Researcher: An arginine stands amid acidic residues on a helix of our target, a RelE/StbE family addiction module toxin from Rhizobium.

The target sequence is MKLLWSAKAASDRKRAIQFIADKNVGAAIGQLDEIERQTDFLIDQPEIGRPGRIDGTRELVISRTSLIVIYRVRQKLKQVEILRLVHGAQKWPPKS

The starting antibody Fv is VH: QVQLVQSGAEVKKPGASVKVSCKASGYTFTDYRMNWVRQAPRQGLEWMGMIYPLFGAPRYAQKFKDRVTMTRDTSTSTVYMELSSLRSEDTAVYYCARQERPPYGDALLYWGQGTLVTVSS VL: DIVMTQTPLSLSVTPGQPASISCRSSESLVYKNGTNFLYWYLHKPGQPPQLLIYLASKRASGVPDRFSGSGSGTDFTLKISRVEAEDVGVYYCMQTVGETYTFGGGTKVEIK

Predicted starting complex, target first:
Amino acid sequence: MKLLWSAKAASDRKRAIQFIADKNVGAAIGQLDEIERQTDFLIDQPEIGRPGRIDGTRELVISRTSLIVIYRVRQKLKQVEILRLVHGAQKWPPKS
Amino acid sequence: QVQLVQSGAEVKKPGASVKVSCKASGYTFTDYRMNWVRQAPRQGLEWMGMIYPLFGAPRYAQKFKDRVTMTRDTSTSTVYMELSSLRSEDTAVYYCARQERPPYGDALLYWGQGTLVTVSS
Amino acid sequence: DIVMTQTPLSLSVTPGQPASISCRSSESLVYKNGTNFLYWYLHKPGQPPQLLIYLASKRASGVPDRFSGSGSGTDFTLKISRVEAEDVGVYYCMQTVGETYTFGGGTKVEIK
């Protein structure tokens, strides 16, 4: 499987990590490592996340962080697409 | 086309400092970590550290942490590695290397051409 | 730091014959769900190192299929099924599971 970060998910990641880095650079580096390493699991095990609150998505809780990856599996394209990165205390899906 | 172009060879005396530059092109500079790796003539490859250009935030190997400083300039897409209190055993070729991202793990795929630093009396 | 030990230190191979290089780590390189943060590089004099294998067993783009990586945990192997003249150089394993990265000591491969 290929792992793809959507533009919105990449922006979510940058924002989340910058927020942490403004307070503690060491923690930001550590959380970025966890995000990248644990999303790599989806390449070989795309079903390890729980069924998502939005139909057609799955959610991977990133251990040692407060972050959740929202993704979908595109079996015909052999792709896992990361759609969003959200904080676990954040309301999801958003009201819109 | 990703390119990493390093500054030229340097000759230094023991106790001096050296600052090597690595200019990146062909990609979004702040999206990828940059690593520094050296190879001394009778030794293998040694990882010296990395910098996250988005934050300007380094992480150093324990061996070098007291003597190395890694910085970056986002306006020129350039990273710098400065090694101080040079000793003869610091004679080596110094490489910058871009760290990949998922799905490639932390692989070092793209490398600069190398910078020879010679430390001699 | 995680210590990476390679064997043998050097290897002389008749062209067309197989070669095998071992890498052992002082700590497990397995991250959650089985991913191994282990990489193999070839370093030829006068050139930058070249990535061969990432995540223990995956070939980098453009790397011939005669190169294969295997292993898990603390014991890893790089195999070259048929050594060619262009394969001469020093091979290194590297880990990225730790907070700091480390290379193995290297294995020099020469043609007999």

Modeller: Every gain, loss and unchanged result here is a computed estimate rather than a measurement, as are the structures. Binder residues are marked VH or VL and numbered sequentially along each chain; unmarked residues are the target's.

Researcher: What does VL F37D do in CDR-L1?

Modeller: It ranks worse than the start. An aromatic ring gives way to a small acid, but neither design has a reliable pose, so contacts cannot explain the loss.

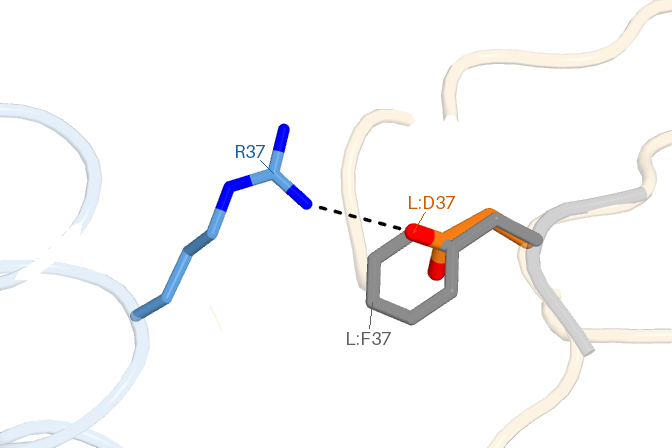
VL F37D near target R37, with the old binder laid onto the new pose, the old side chain gray, the new orange and the target residue blue. In every panel, a dashed line is a polar contact in that particular model; a bond that most other predictions lack is treated as absent in the text.

Researcher: And VH R33L in CDR-H1 with VH R101Y in CDR-H3?

Modeller: That mutant is also a predicted loss. It removes positive charges that might suit an acidic surface, though its placement is uncertain and the replacements cannot be judged separately.

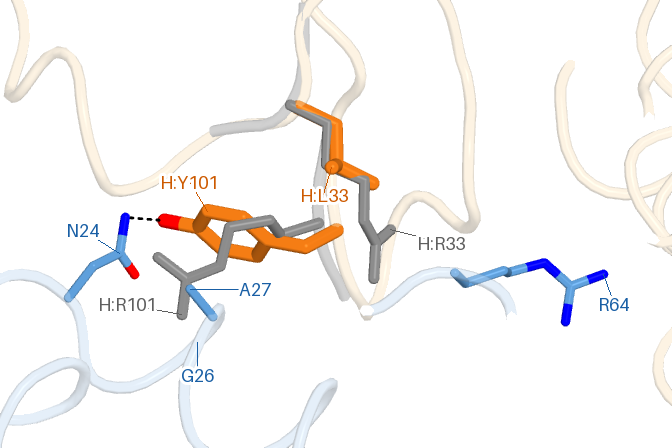
VH R33L and VH R101Y with target N24, G26, A27 and R64, the old binder laid onto the new pose.

Researcher: What about VH R33V alone?

Modeller: It ranks worse, so the start remains the current lead. With no dependable pose, I can only infer that a long, positive side chain suits this position better than a short hydrophobic one.

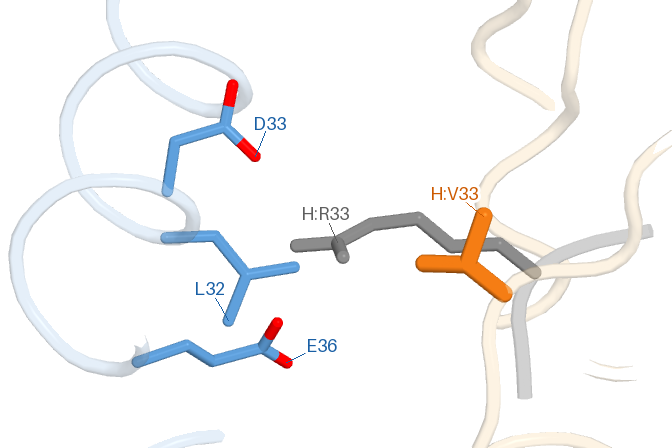
VH R33V with target L32, D33 and E36.

Researcher: How does VH D106E in CDR-H3 fare?

Modeller: It ranks better and becomes the current lead. The binder now takes a definite pose, with VH E106 forming a salt bridge to R37. Glutamate keeps the charge and adds a methylene, which may let it meet the arginine more comfortably.

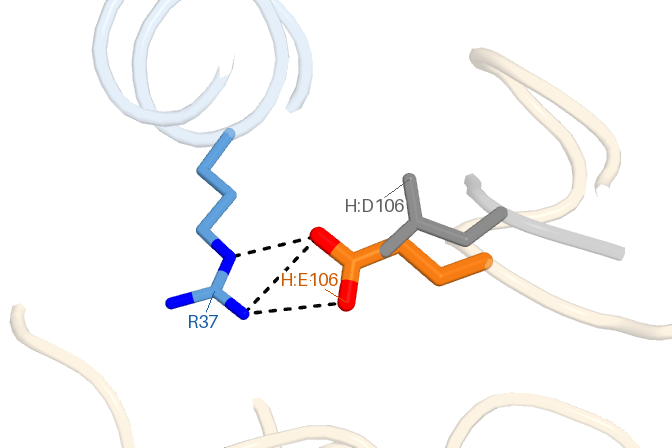
VH D106E beside target R37.

Researcher: What follows from VL V97W in CDR-L3?

Modeller: A large predicted loss. The valine only grazes R37, and with tryptophan the pose becomes uncertain. There is probably too little room for an indole ring.

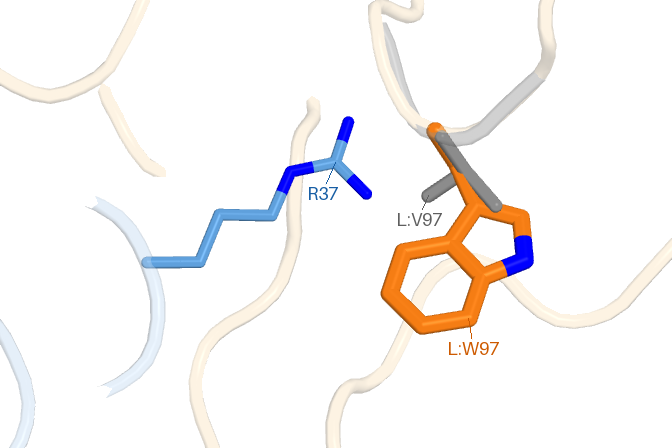
VL V97W near target R37, the mutant laid onto the earlier design's pose.

Researcher: Suppose CDR-H3 takes VH P102F and VH P103V together.

Modeller: The ranking hardly moves, and neither is kept. VH P102 rests against E36 and D40, whereas the phenylalanine lies against L3 and W5 and makes a backbone hydrogen bond to D40. VH P103 skims D40 and I43, the valine only I43. Elsewhere, VH Y52 gains a hydrogen bond to D33, and VH F55 trades Q18 for I29. These exchanges may cancel out.

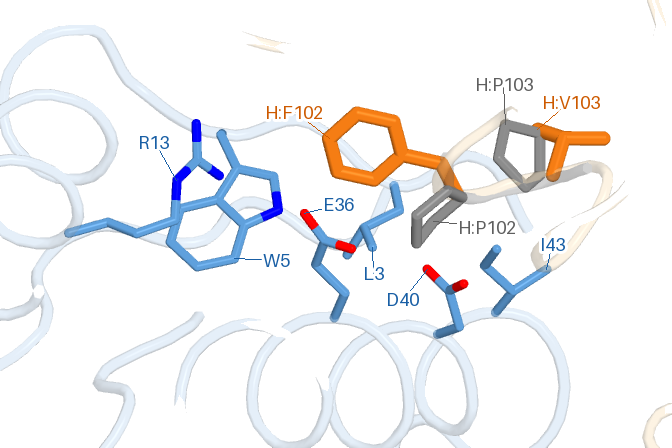
VH P102F and VH P103V with target L3, W5, R13, E36, D40 and I43.

Researcher: And VL Y31T in CDR-L1?

Modeller: That is expected to reduce affinity greatly. The tyrosine hydrogen-bonds to E34 and packs against R37 and F41, while the mutant has no settled pose. Threonine keeps a hydroxyl but presumably lacks the reach and flat surface to do both jobs.

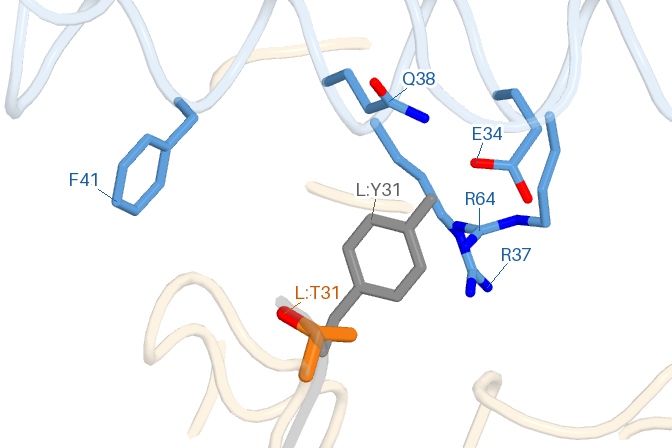
VL Y31T with target E34, R37, Q38, F41 and R64.

Researcher: What about VH Y52W in CDR-H2 with VH P102R?

Modeller: The pair ranks worse. In the current lead, VH Y52 lies against L32 and VH P102 against E36 and D40; the mutant cannot be placed reliably. Either the larger ring or the altered CDR-H3 could be responsible.

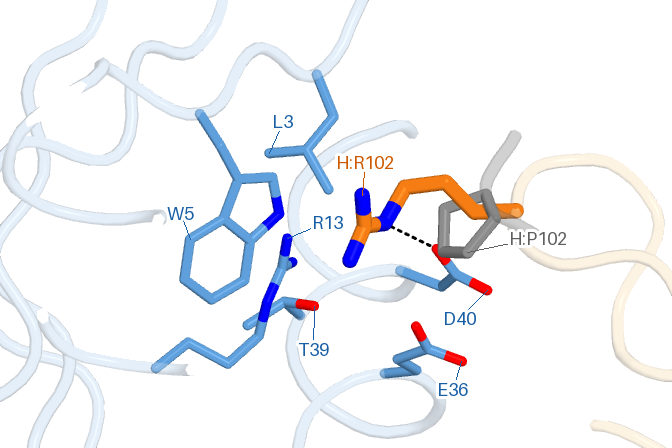
VH P102R with target L3, W5, R13, E36, T39 and D40.

Researcher: How does VL L55D in CDR-L2 compare?

Modeller: It ranks about level, and the current lead stays. Leucine just brushes D40, and aspartate makes no lasting contact, suggesting a peripheral position. Farther away, VH Y52 gains a hydrogen bond to D33, VH F55 moves from Q18 and A21 to K14, and VH R101 loses its salt bridge to E36.

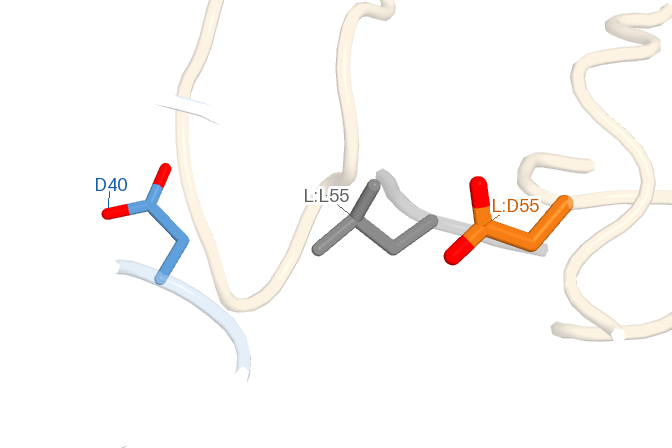
VL L55D near target D40.

Researcher: What happens with VH R101S?

Modeller: It brings a predicted loss. The arginine pairs with E36, although it also sits near the positive R13. Serine holds no steady contact, so the salt bridge seems to be worth more than relief from that repulsion.

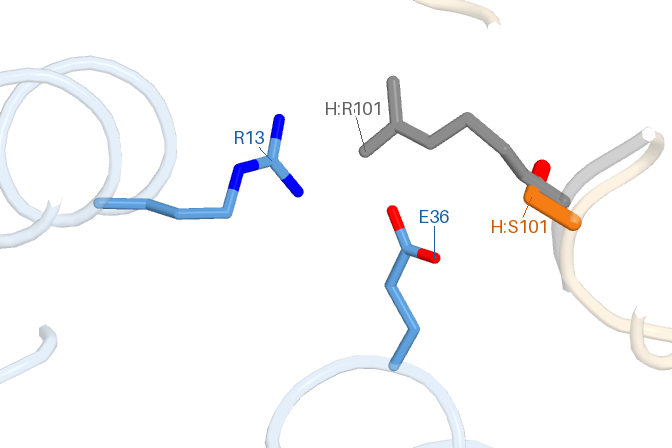
VH R101S with target R13 and E36.

Researcher: And VL T96W in CDR-L3?

Modeller: This mutant ranks far worse. The threonine makes a backbone hydrogen bond to R37, and tryptophan leaves no trustworthy pose. Such a bond depends on exact loop placement, which a bulky side chain could disturb.

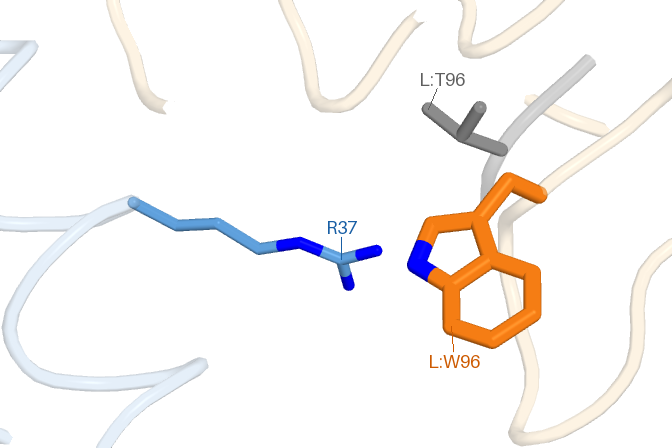
VL T96W beside target R37.

Researcher: What if VH P102F is paired with VL V97L?

Modeller: That is expected to enhance affinity, and both enter the current lead. Where proline met E36 and D40, VH F102 settles against D40, F41, I43 and D44, with a backbone hydrogen bond to D40. VL L97, like valine, only grazes R37. VH R101 adds a salt bridge to D40 and VL Y31 packs against E34, while VH F55 leaves A21 and VL K32 leaves F41. Covering the hydrophobic F41 and I43 plausibly helps, but neither replacement is isolated, and the earlier mutant containing VH P102F was neutral.

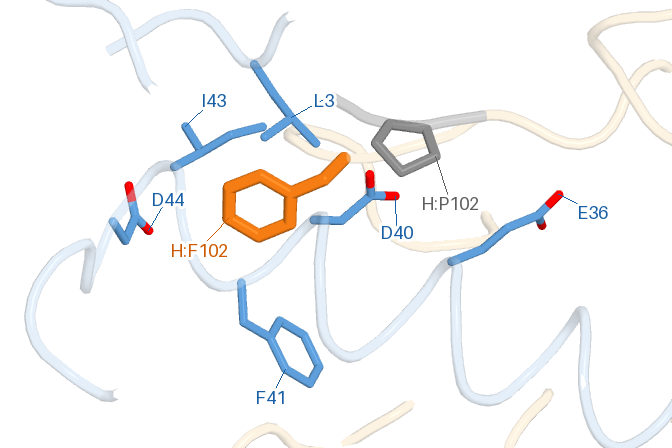
VH P102F with target L3, E36, D40, F41, I43 and D44.

Researcher: What does VH A57L do in CDR-H2?

Modeller: It gives a large predicted gain and is carried forward. Alanine reaches only I29, whereas leucine spans A21 and I29, and VH Y52 gains a hydrogen bond to the backbone of D33. The longer side chain probably fills a hydrophobic gap and steadies the loop.

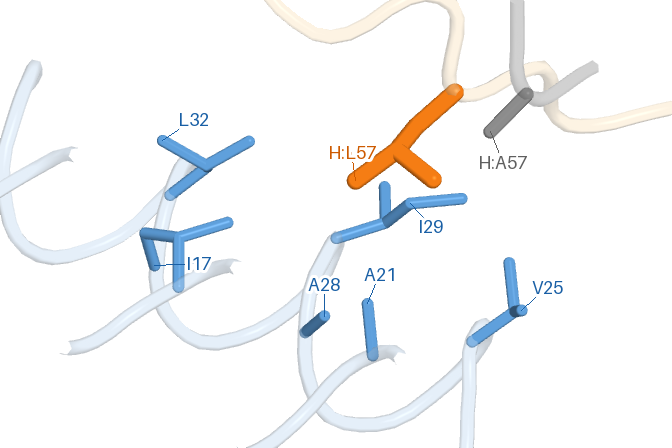
VH A57L with target I17, A21, V25, A28, I29 and L32.

Researcher: How about VH F55T in that loop, with VL N33G in CDR-L1?

Modeller: Together they rank far worse. The phenylalanine presses against K14, I17 and L32, while threonine merely skims K14 and I17. Glycine gives up most of the asparagine's contact with F41. VH Y52 also loses its hydrogen bonds to D33, and VH R101 stops packing against E36 and nears R13, although VH R33 gains contact with L32. Lost packing is a likely cause, but each replacement's share is unknown.

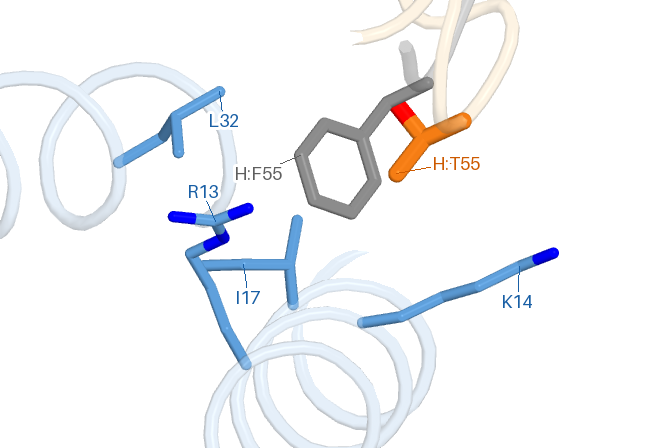
VH F55T with target R13, K14, I17 and L32.

Researcher: And VH L54E in CDR-H2 with VH F102G?

Modeller: Predicted affinity is essentially unchanged, so the current lead stands. Glutamate turns a glancing contact with R13 into a salt bridge. Glycine keeps the backbone hydrogen bond to D40 but loses the ring's packing against D40, F41, I43 and D44. The effects may offset each other, or both may be small.

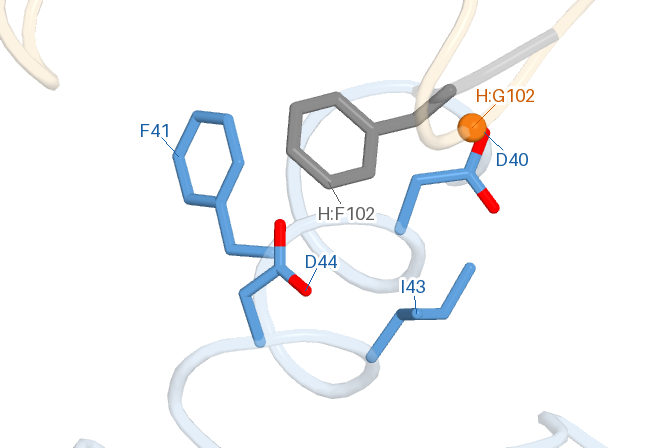
VH F102G with target D40, F41, I43 and D44.

Researcher: What comes of VH R101K?

Modeller: It is expected to reduce affinity. Arginine packs against E36 and bridges to both E36 and D40, while lysine finds no stable partner. VH F102 also loses its bond to D40 and its contact with F41, and VH Y52 its bond to the D33 backbone. Charge alone appears insufficient; arginine's broad guanidinium group may be what spans the acids.

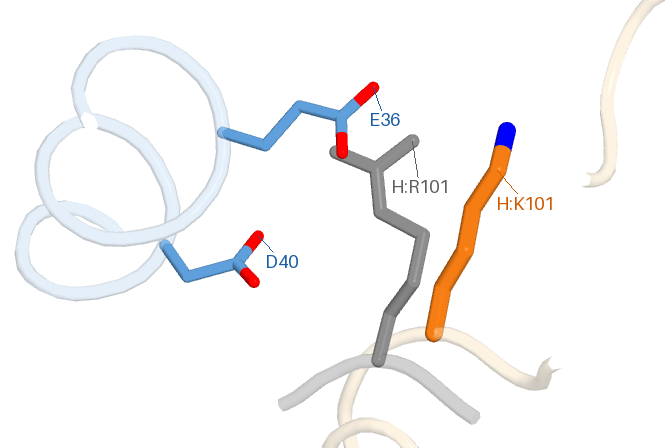
VH R101K with target E36 and D40.

Researcher: And VH E106D?

Modeller: The reversal ranks worse. Aspartate still forms the salt bridge with R37 but no longer packs against it. VH Y52 also shifts to E36, giving up I29 and its hydrogen bonds to D33. As in the opposite replacement, glutamate's length seems to matter.

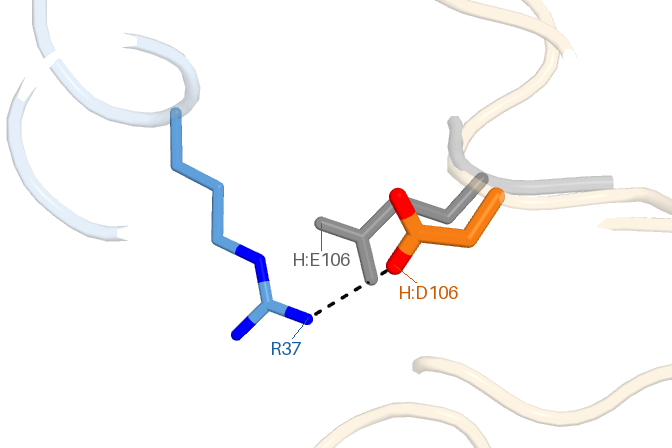
VH E106D beside target R37.

Researcher: Which design is best overall?

Modeller: The one carrying VH A57L, VH P102F, VH D106E and VL V97L. It ranks far better than the start, and its interface is confidently predicted.

Its sequence is VH: QVQLVQSGAEVKKPGASVKVSCKASGYTFTDYRMNWVRQAPRQGLEWMGMIYPLFGLPRYAQKFKDRVTMTRDTSTSTVYMELSSLRSEDTAVYYCARQERFPYGEALLYWGQGTLVTVSS VL: DIVMTQTPLSLSVTPGQPASISCRSSESLVYKNGTNFLYWYLHKPGQPPQLLIYLASKRASGVPDRFSGSGSGTDFTLKISRVEAEDVGVYYCMQTLGETYTFGGGTKVEIK

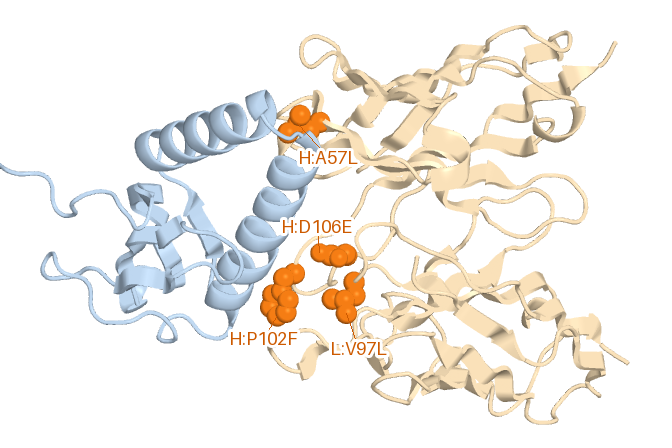
The whole final complex, with the target pale blue, the binder pale orange and side chains that differ from the start as orange spheres.

Researcher: So what does this target want from a binder?

Modeller: The predictions favor arginines facing the acidic helix: VH R33 at D33 and E36, VH R101 at E36 and D40, and VH R59, never varied here, at D33. Around R37, they favor glutamate at VH 106, a backbone hydrogen bond from VL T96, and the rings of VL F37 and VL Y31, with the tyrosine also bonding to E34 and Q38.

On the hydrophobic patch of I17, A21, I29 and L32, they clearly favor leucine over alanine at VH 57. VH Y52 and VH F55 cover the same patch, and VH F102 and VL N33 cover F41, though their support comes only from paired replacements.

They argue against tryptophan at VL 96 or VL 97, against removing the ring at VL 31 or VL 37, and against giving up arginine at VH 33 or VH 101. Even replacements that keep the charge, lysine at VH 101 and aspartate at VH 106, are predicted losses, so shape and reach appear to count along with charge.